The target was a PDZ domain-containing protein from a Deltaproteobacteria bacterium, and the binder was an 87-residue helical miniprotein.

Target sequence: MEYPITPTDLRNLMSGEGGVDLERIVENGKQVAMRVVGVSPGTTAARLGARNGDTIETINDMPLSSVAEAYRIAAAVAKEPRIVIKGKRGDEPYETVLRFQA

Starting binder: SSSSSSLSAYFKKAFMFFADLILAYKAGNKRLLRRIARKLEDFARRLEEEEEDDDDDDDDDDDDDDDDLVKAAKELKKAIKSLIKSV

Structure prediction before any mutation:
Amino acid sequence: MEYPITPTDLRNLMSGEGGVDLERIVENGKQVAMRVVGVSPGTTAARLGARNGDTIETINDMPLSSVAEAYRIAAAVAKEPRIVIKGKRGDEPYETVLRFQA
Amino acid sequence: SSSSSSLSAYFKKAFMFFADLILAYKAGNKRLLRRIARKLEDFARRLEEEEEDDDDDDDDDDDDDDDDLVKAAKELKKAIKSLIKSV
């Protein structure tokens, strides 16, 4: 699914007030994904298709495997026209594309 | 308050830097980009200070996660400096 976003939407999504919380998924001592939690109806996260229980494995094909990698993702994504989130919803792979409007 | 995990707080901080960075870059706001870079530098320095030098010959390679986080924050700061040139 592809959703248009504004910079304000992104800020609301990432803040704890209108956004989404994330929990680590660890396998064999290694973080392999983060799980979406804390999404409430009427929030920016819900409007953009986030559901509790979704996992996030990559952002723009970079693994979300540590806090350090999250900072590296930020560096890489800042100049891109879109943010591509991939992971699992239940047993099915999903992709969410957030596209900045001009 | 305490929260479930201090690592979740670190992820939230990373995502807040992420959102602020994207807002500043899309707005073409060089001044805000420089402020974000300075906040990252301060963040990295505070992480280094939490590993204050012991007076012993203690092994300081107990935990590499914080060291990698310091490096990643400095890499993001460098990336922001490069982005400033392109706005």
């Amino acid at each position: 699914m592809e959703y248009p976003i504004t910079p304000t939407d992104l800020r609301n999504l990432m803040s704890g007030e209108g956004g989404v919380d994330l929990e680590r998924i660890v396998e064999n001592g290694k973080q392999v994904a983060m799980r979406v939690v804390g999404v409430s109806p009427g929030t920016t996260a819900a409007r953009l298709g986030a559901r509790n229980g979704d996992t996030i494995e990559t952002i723009n094909d970079m693994p979300l495997s540590s806090v350090a990698e999250a900072y590296r993702i930020a560096a890489a994504v800042a100049k891109e026209p879109r943010i591509v989130i991939k992971g699992k919803r239940g047993d099915e792979p999903y992709e969410t594309v957030l596209r900045f409007q001009a | 308050s305490s929260s479930s995990s201090s690592l979740s707080a670190y992820f939230k901080k990373a995502f807040m830097f992420f959102a602020d960075l994207i807002l500043a870059y899309k707005a073409g706001n060089k001044r805000l980009l420089r402020r974000i870079a300075r906040k990252l530098e301060d963040f990295a320095r505070r992480l280094e200070e939490e590993e204050e030098d012991d007076d012993d010959d203690d092994d300081d390679d107990d935990d590499d996660d914080d060291d990698d986080l310091v490096k990643a924050a400095k890499e993001l700061k460098k990336a922001i400096k490069s982005l400033i040139k392109s706005v």

The site was a largely nonpolar surface formed by the target's helical residues P7 to M14 and V67 to A78, with strand residues such as L22, R24, M34 and F100 alongside. The binder's helix 1 lay across it, while helices 2 and 4 met the region around target Y71.

Nothing here was measured: the structures were predicted, and each effect on binding was a computational judgement drawn from a model's scoring of the interface. Each variant carried a pair of substitutions in the binder and was compared with the reference, the best design up to that point.

## Variant 1: positions 26 and 67

K26→R with D67→P was predicted to be harmless, ranking about level with the starting design, which remained the reference. In helix 1, arginine did what lysine had done, lying against target P7 and F100 and hydrogen bonding to the backbone of E80. Both side chains offer an aliphatic stem with a hydrogen-bond donor at the tip. Position 67, in helix 4, had no lasting target contact as either residue.

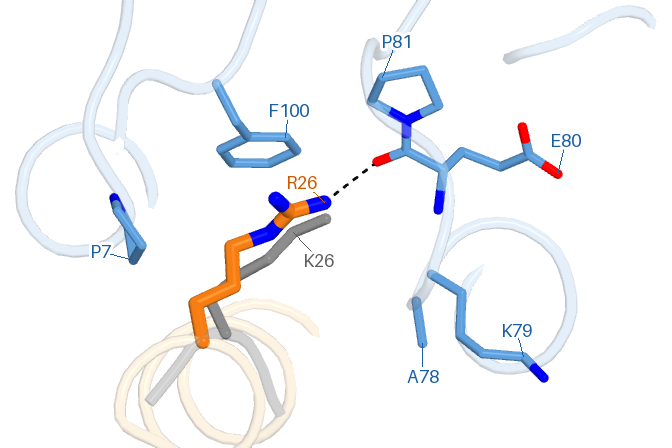
K26→R, with the old side chain in gray, the new one in orange and target residues, including P7, E80 and F100, in blue. Here and below, any dashes link polar atoms that lie close in one sampled model; the discussion ignores those that don't recur across predictions.

## Variant 2: positions 26 and 87

Pairing K26→R with V87→A gave a design that was inferior by the score, and it was dropped. R26 still rested on target P7 and F100, but this time lacked the hydrogen bond to E80. Neither valine nor alanine at the binder's C-terminus engaged the target steadily. The missing bond may have mattered, though the contacts did not explain why it disappeared.

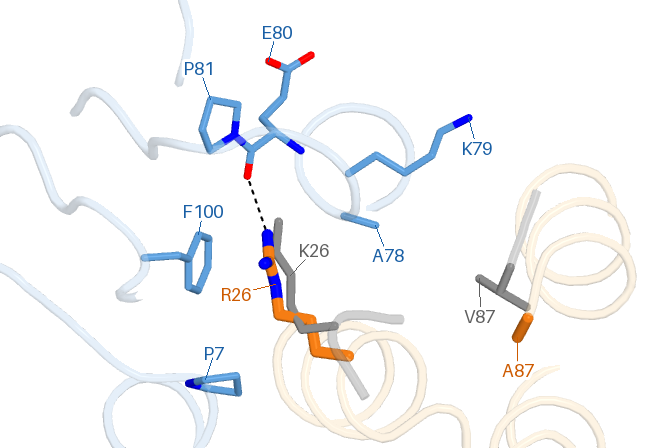
K26→R and V87→A, in a close-up showing target P7, E80 and F100.

## Variant 3: positions 19 and 72

With A19→G and A72→N, the binder was less likely to bind, by the model, and the reference stood. A19 in helix 1 had nestled against target L10, R11 and M14, whereas glycine only grazed the last two. A72 in helix 4 had fitted against target A68 and R72; asparagine merely brushed V67, A68 and Y71. The pose shifted, pulling binder F11 off target R24 and Q31. A larger, polar residue may have been awkward in the close fit at 72, but the two effects could not be separated.

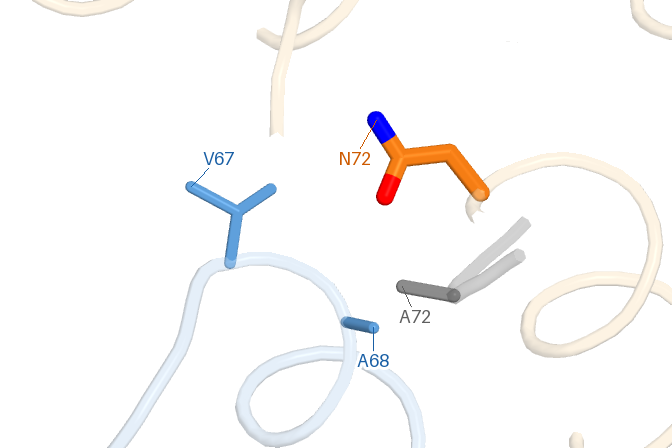
A72→N near target V67 and A68, with the old binder overlaid on the new pose.

## Variant 4: positions 14 and 25

A14→M together with Y25→I was predicted to be very harmful and was discarded. The model could no longer place the binder with confidence, so there were no new contacts to read. In the reference, these helix 1 residues had lain against target Y71 and A78, respectively. Methionine may have crowded a space suited to alanine, or isoleucine may have been a poor substitute for the broad tyrosine ring.

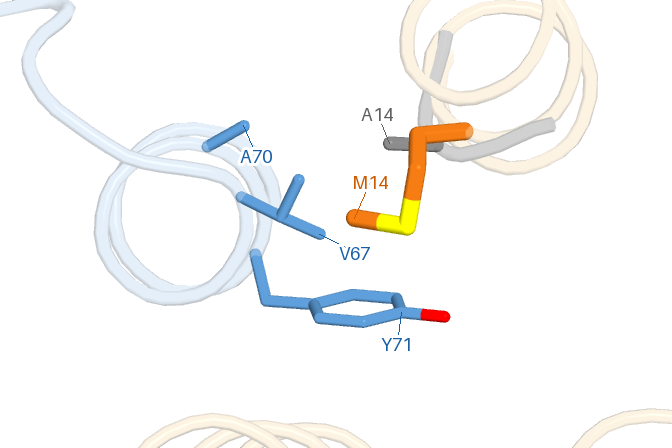
A14→M beside target V67, A70 and Y71.

## Variant 5: positions 16 and 26

M16→K with K26→R was superior by the score and became the reference. M16 in helix 1 had leaned on target M14 and S15, while lysine made only glancing contact with M14. R26 kept the contacts with target P7 and F100 and the bond to E80. Since K26→R had brought no gain in its earlier pairings, suspicion fell on the lysine, which may suit a partly exposed edge. The contacts themselves offered no clear reason for the improvement.

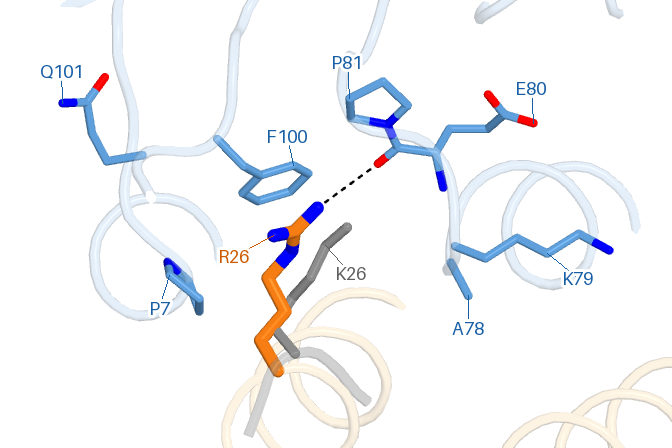
K26→R among target residues including P7, E80, F100 and Q101.

## Variant 6: positions 19 and 72

A19→G and A72→N, now applied to the new reference, made the binder far less likely to bind, by the model, and were not kept. No reliable pose emerged. As before, the pair removed a methyl group facing target L10, R11 and M14 and put an amide in place of the one facing target A68 and R72. The repeat strengthened the case against the combination without showing which member was responsible.

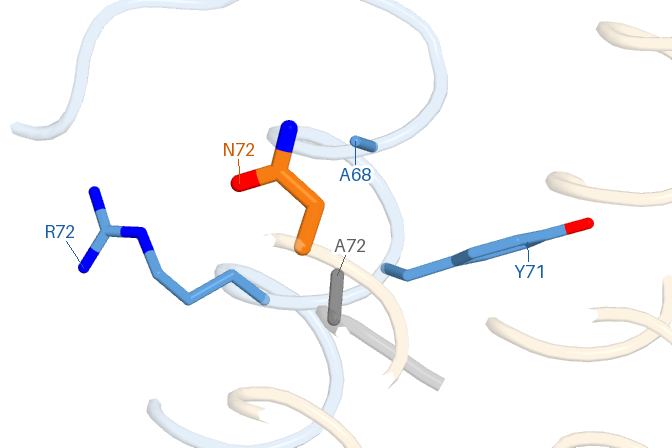
A72→N next to target A68, Y71 and R72.

## Variant 7: positions 26 and 69

The combination of R26→L and L69→Q was far inferior by the score and was set aside. Here too the binder's placement was too uncertain to interpret. Leucine has no side-chain donor to replace arginine's bond to the backbone of target E80. Glutamine put a polar group where L69, in helix 4, had covered target V67, A68 and Y71. Either change could plausibly have undermined the interface.

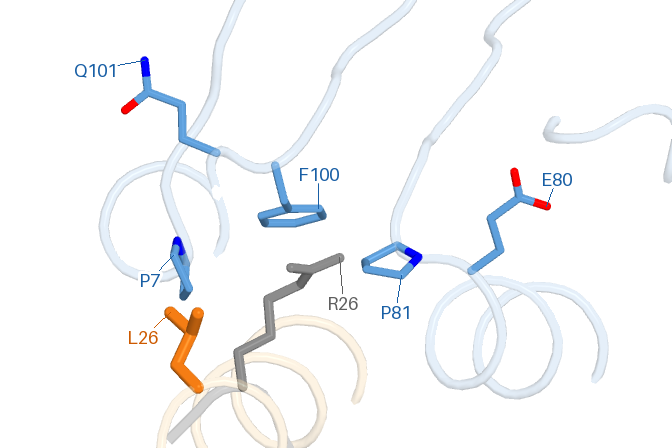
R26→L near target P7, E80 and F100.

## Variant 8: positions 26 and 69

R26→T with L69→I was predicted to be strongly harmful, leaving the reference unchanged. Threonine touched target P7 and A102 but gave up F100 and the bond to E80, presumably for lack of reach. Isoleucine retained leucine's partners, target V67, A68 and Y71. Elsewhere, binder E75 lost its salt bridge to target R72, and binder Y25 and L83 left target K79. Shortening residue 26 was the more visible loss, although isoleucine's branching could also have disturbed helix 4.

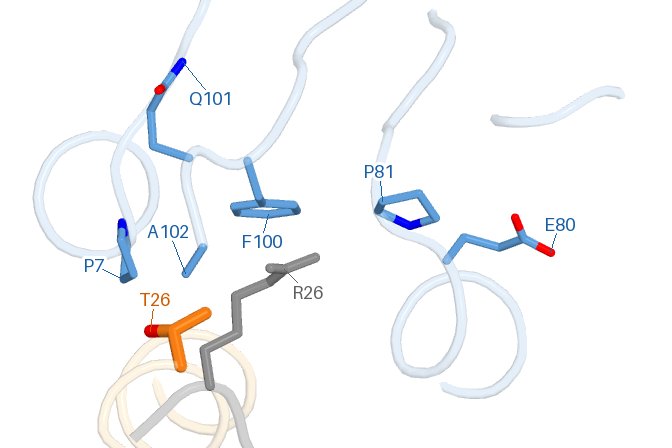
R26→T with target P7, E80, F100 and A102.

## Variant 9: positions 10 and 21

Y10→I and L21→P yielded a much inferior design by the score, and neither was retained. Y10 had rested on target V67 and L21 on target A78; neither replacement held a steady contact. Binder F11 also lost target M34 and S66, while F15 and F18 found new partners. Proline lacks the backbone NH needed for helical hydrogen bonding, so distortion of helix 1 was a reasonable explanation, though it was not tested alone.

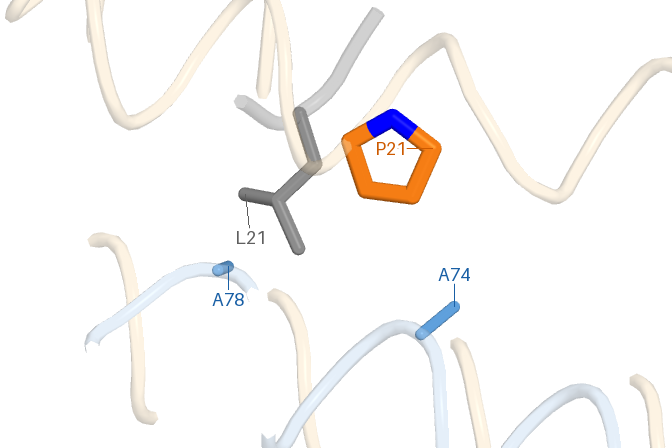
L21→P opposite target A74 and A78.

## Variant 10: positions 17 and 68

A binder carrying F17→P and D68→V was much less likely to bind, by the model, and was rejected. Proline, in the middle of helix 1, lost the phenylalanine's contact with target Y71. Valine in helix 4 only skimmed target S66 and A68 and could not replace aspartate's salt bridge to R72. The pose moved, and binder F11 left target R24, Q31 and S66. Helix strain and the lost charge pair may both have contributed.

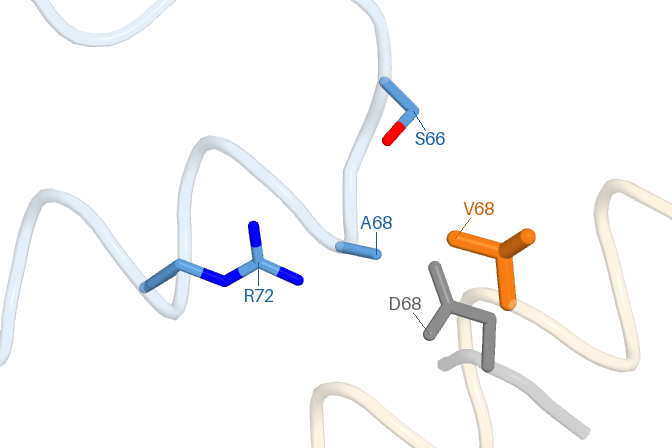
D68→V near target S66, A68 and R72.

## Variant 11: positions 8 and 67

S8→M with D67→P was predicted to be helpful, and this variant took over as the reference. Serine, early in helix 1, had scarcely reached target D21 and L22. Methionine extended onto target L22, R24 and M34, where a flexible nonpolar chain could meet both hydrophobic residues and the arginine's stem. P67 again stayed clear of the target. The added packing was the likelier source of the gain, though an indirect contribution from proline remained possible.

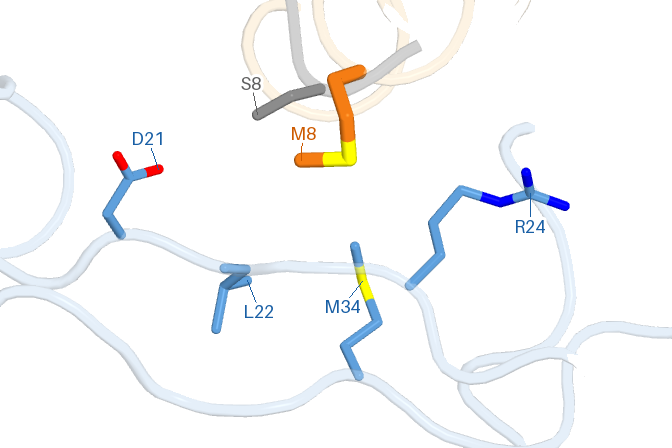
S8→M with target D21, L22, R24 and M34.

## Variant 12: positions 12 and 14

K12→R plus A14→M scored as far inferior and was not carried forward. On contacts alone it looked attractive: arginine formed a salt bridge to target D21 where lysine had had no steady partner, and methionine reached target A70 as well as Y71. However, binder L40 in helix 2 lost its contact with Y71. Both variants containing A14→M had now fared badly, suggesting that bulk here interfered with the packing around that tyrosine.

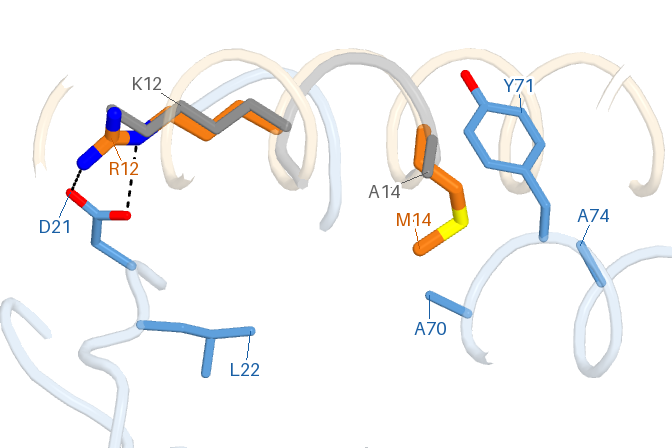
A14→M and K12→R, with target D21, L22, A70, Y71 and A74.

## Variant 13: positions 69 and 79

The model judged L69→R with A79→S, both in helix 4, to be very harmful, so the reference held. Arginine kept target V67 but lost leucine's contacts with A68 and Y71, and neighbouring binder D68 lost its salt bridge to target R72. Position 79 only grazed target A75 as either alanine or serine. A positive charge probably suited neither the nonpolar patch nor the nearby target arginine.

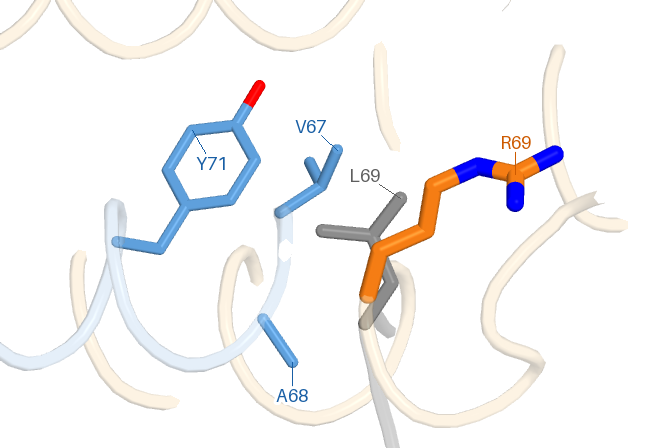
L69→R against target V67, A68 and Y71.

## Variant 14: positions 13 and 76

K13→A and L76→K left the binder far less likely to bind, by the model, and were dropped. Position 13 in helix 1 was marginal to target Y71 before and after. L76 in helix 4 had spanned target Y71, A74 and A75, but lysine kept only Y71. Binder L40 came off that tyrosine and L21 off target A78, despite some new contacts farther along helix 1. The likely cost was placing a charge on a hydrophobic surface.

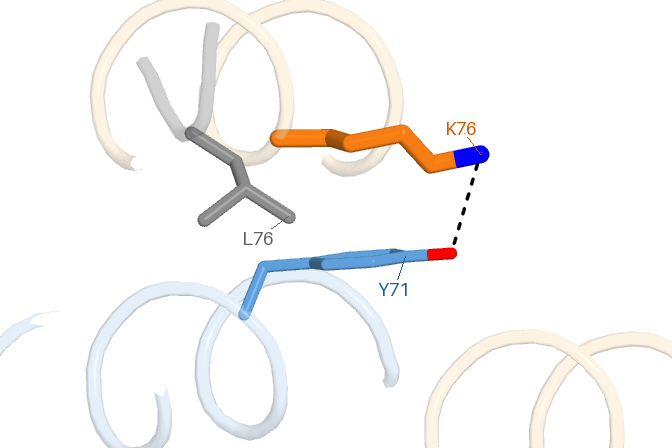
L76→K beside target Y71, with the old binder superimposed on the new pose.

## Variant 15: positions 10 and 43

Y10→R with F43→L was predicted to be harmless, but with no clear gain it did not replace the reference. Arginine preserved tyrosine's contact with target V67, presumably through its aliphatic stem. In helix 2, leucine only brushed target Y71, which phenylalanine had packed against. These particular aromatic rings therefore seemed dispensable, at least when exchanged together.

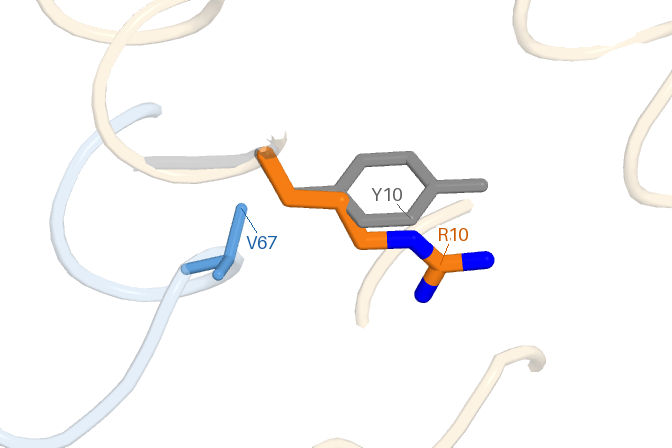
Y10→R beside target V67.

## Variant 16: positions 15 and 73

By the score, F15→W with A73→G was greatly inferior, and it was discarded. F15 had sat among target M14, L22, M34 and L64. Tryptophan stayed on M14 but otherwise lay against A70, Y71 and A74, with hydrogen bonds to the M14 backbone and, from its own backbone, to Y71. The pose shifted, taking binder L7 and M8 off target R24. The indole was probably too large for the original pocket. Glycine also lost a faint contact with target Y71 and may have loosened helix 4.

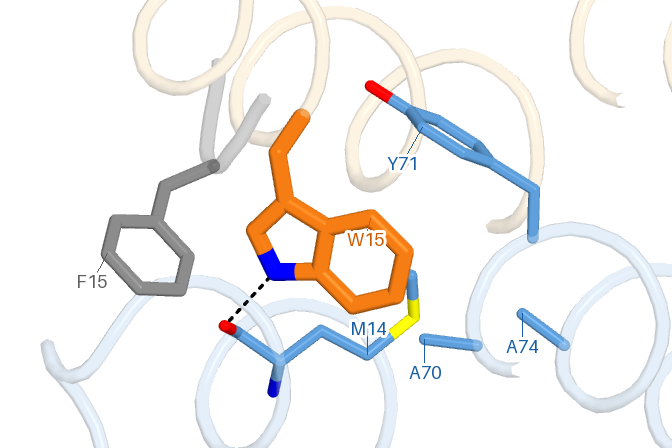
F15→W with target M14, A70, Y71 and A74, the old binder laid over the new pose.

## Variant 17: positions 19 and 22

A19→G with I22→V made the binder more likely to bind, by the model, and became the new reference. Glycine traded alanine's packing on target L10 and M14 for light contact with R11 and M14. Valine kept target L10 and F100 but let go of A78. The contacts did not explain the gain, although trimming this face may have let helix 1 settle more comfortably. Glycine's acceptability here pointed to A72→N as the earlier liability, with the caveat that the background had changed.

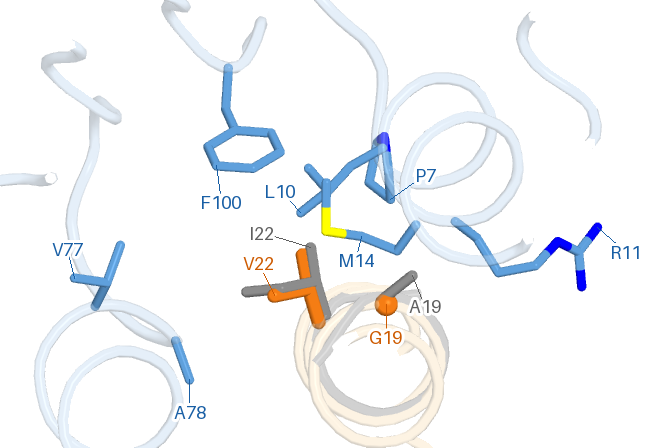
I22→V and A19→G facing target L10, R11, M14, A78 and F100.

## Variant 18: positions 16 and 71

K16→M with K71→V was predicted to be severely harmful and was not adopted. The restored methionine lay on target S15, where lysine had just skimmed M14, and binder F15 lost target M34. Valine in helix 4 gave up lysine's faint contact with target R72. The result agreed with a preference for lysine at 16, but valine is a poor helix former and could have shared the blame.

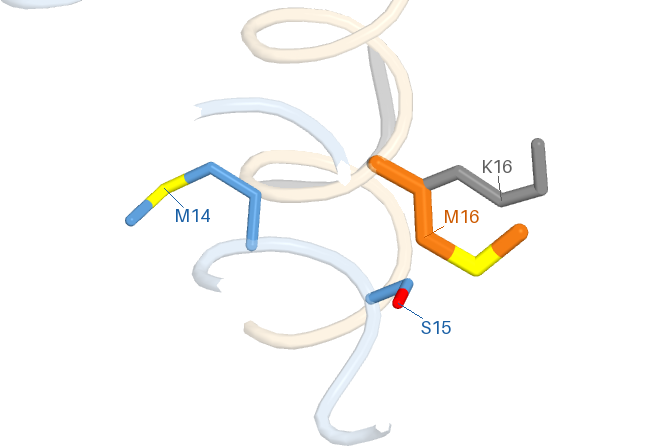
K16→M near target M14 and S15.

## The final design

The best design overall was variant 17, which carried S8→M, M16→K, A19→G, I22→V, K26→R and D67→P. It was far superior to the start by the score, and its interface was predicted with confidence.

Final binder: SSSSSSLMAYFKKAFKFFGDLVLAYRAGNKRLLRRIARKLEDFARRLEEEEEDDDDDDDDDDDDDDPDLVKAAKELKKAIKSLIKSV

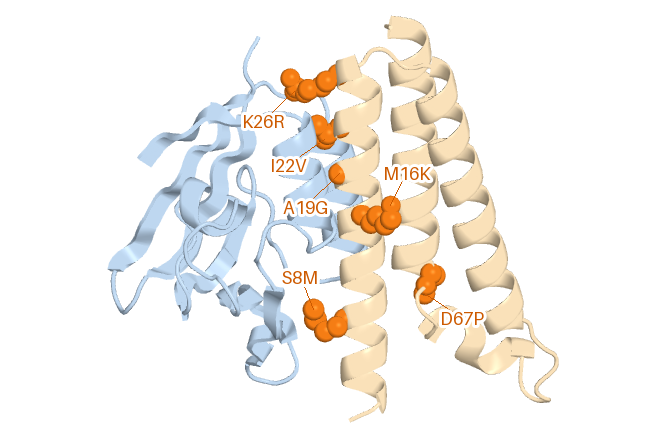
The whole final complex, with the target in pale blue, the binder in pale orange and side chains that differ from the start as orange spheres.

## What the target wanted

The predictions favored an unbroken helix 1 with closely fitted nonpolar side chains. Binder F11 covered the target from R24 and M34 to V67, F15 sat between target M14, L22 and L64, and F18 lay on target L10, A74, V77 and I83. Methionine at 8 extended this surface. Small residues were favored at 14 and, as a glycine and valine pair, at 19 and 22. At the edges, the predictions favored lysine at 16 and a long donor at 26, arginine or lysine, able to lie on target P7 and F100 and reach the E80 backbone.

In helix 4, the favored arrangement was leucine at 69 and 76 around target Y71, alanine at 72, and acidic residues at 68 and 75 paired with target R72. Binder positions 10, 43 and 67 appeared more forgiving.

The predictions argued against proline within helix 1, extra bulk at 14, 15 or 72, shorter residues at 26, and polar or charged replacements for the leucines at 69 and 76. Because substitutions came in pairs, these individual preferences remained inferences. New salt bridges and hydrogen bonds were no guarantee of better predicted binding when the surrounding packing was disturbed.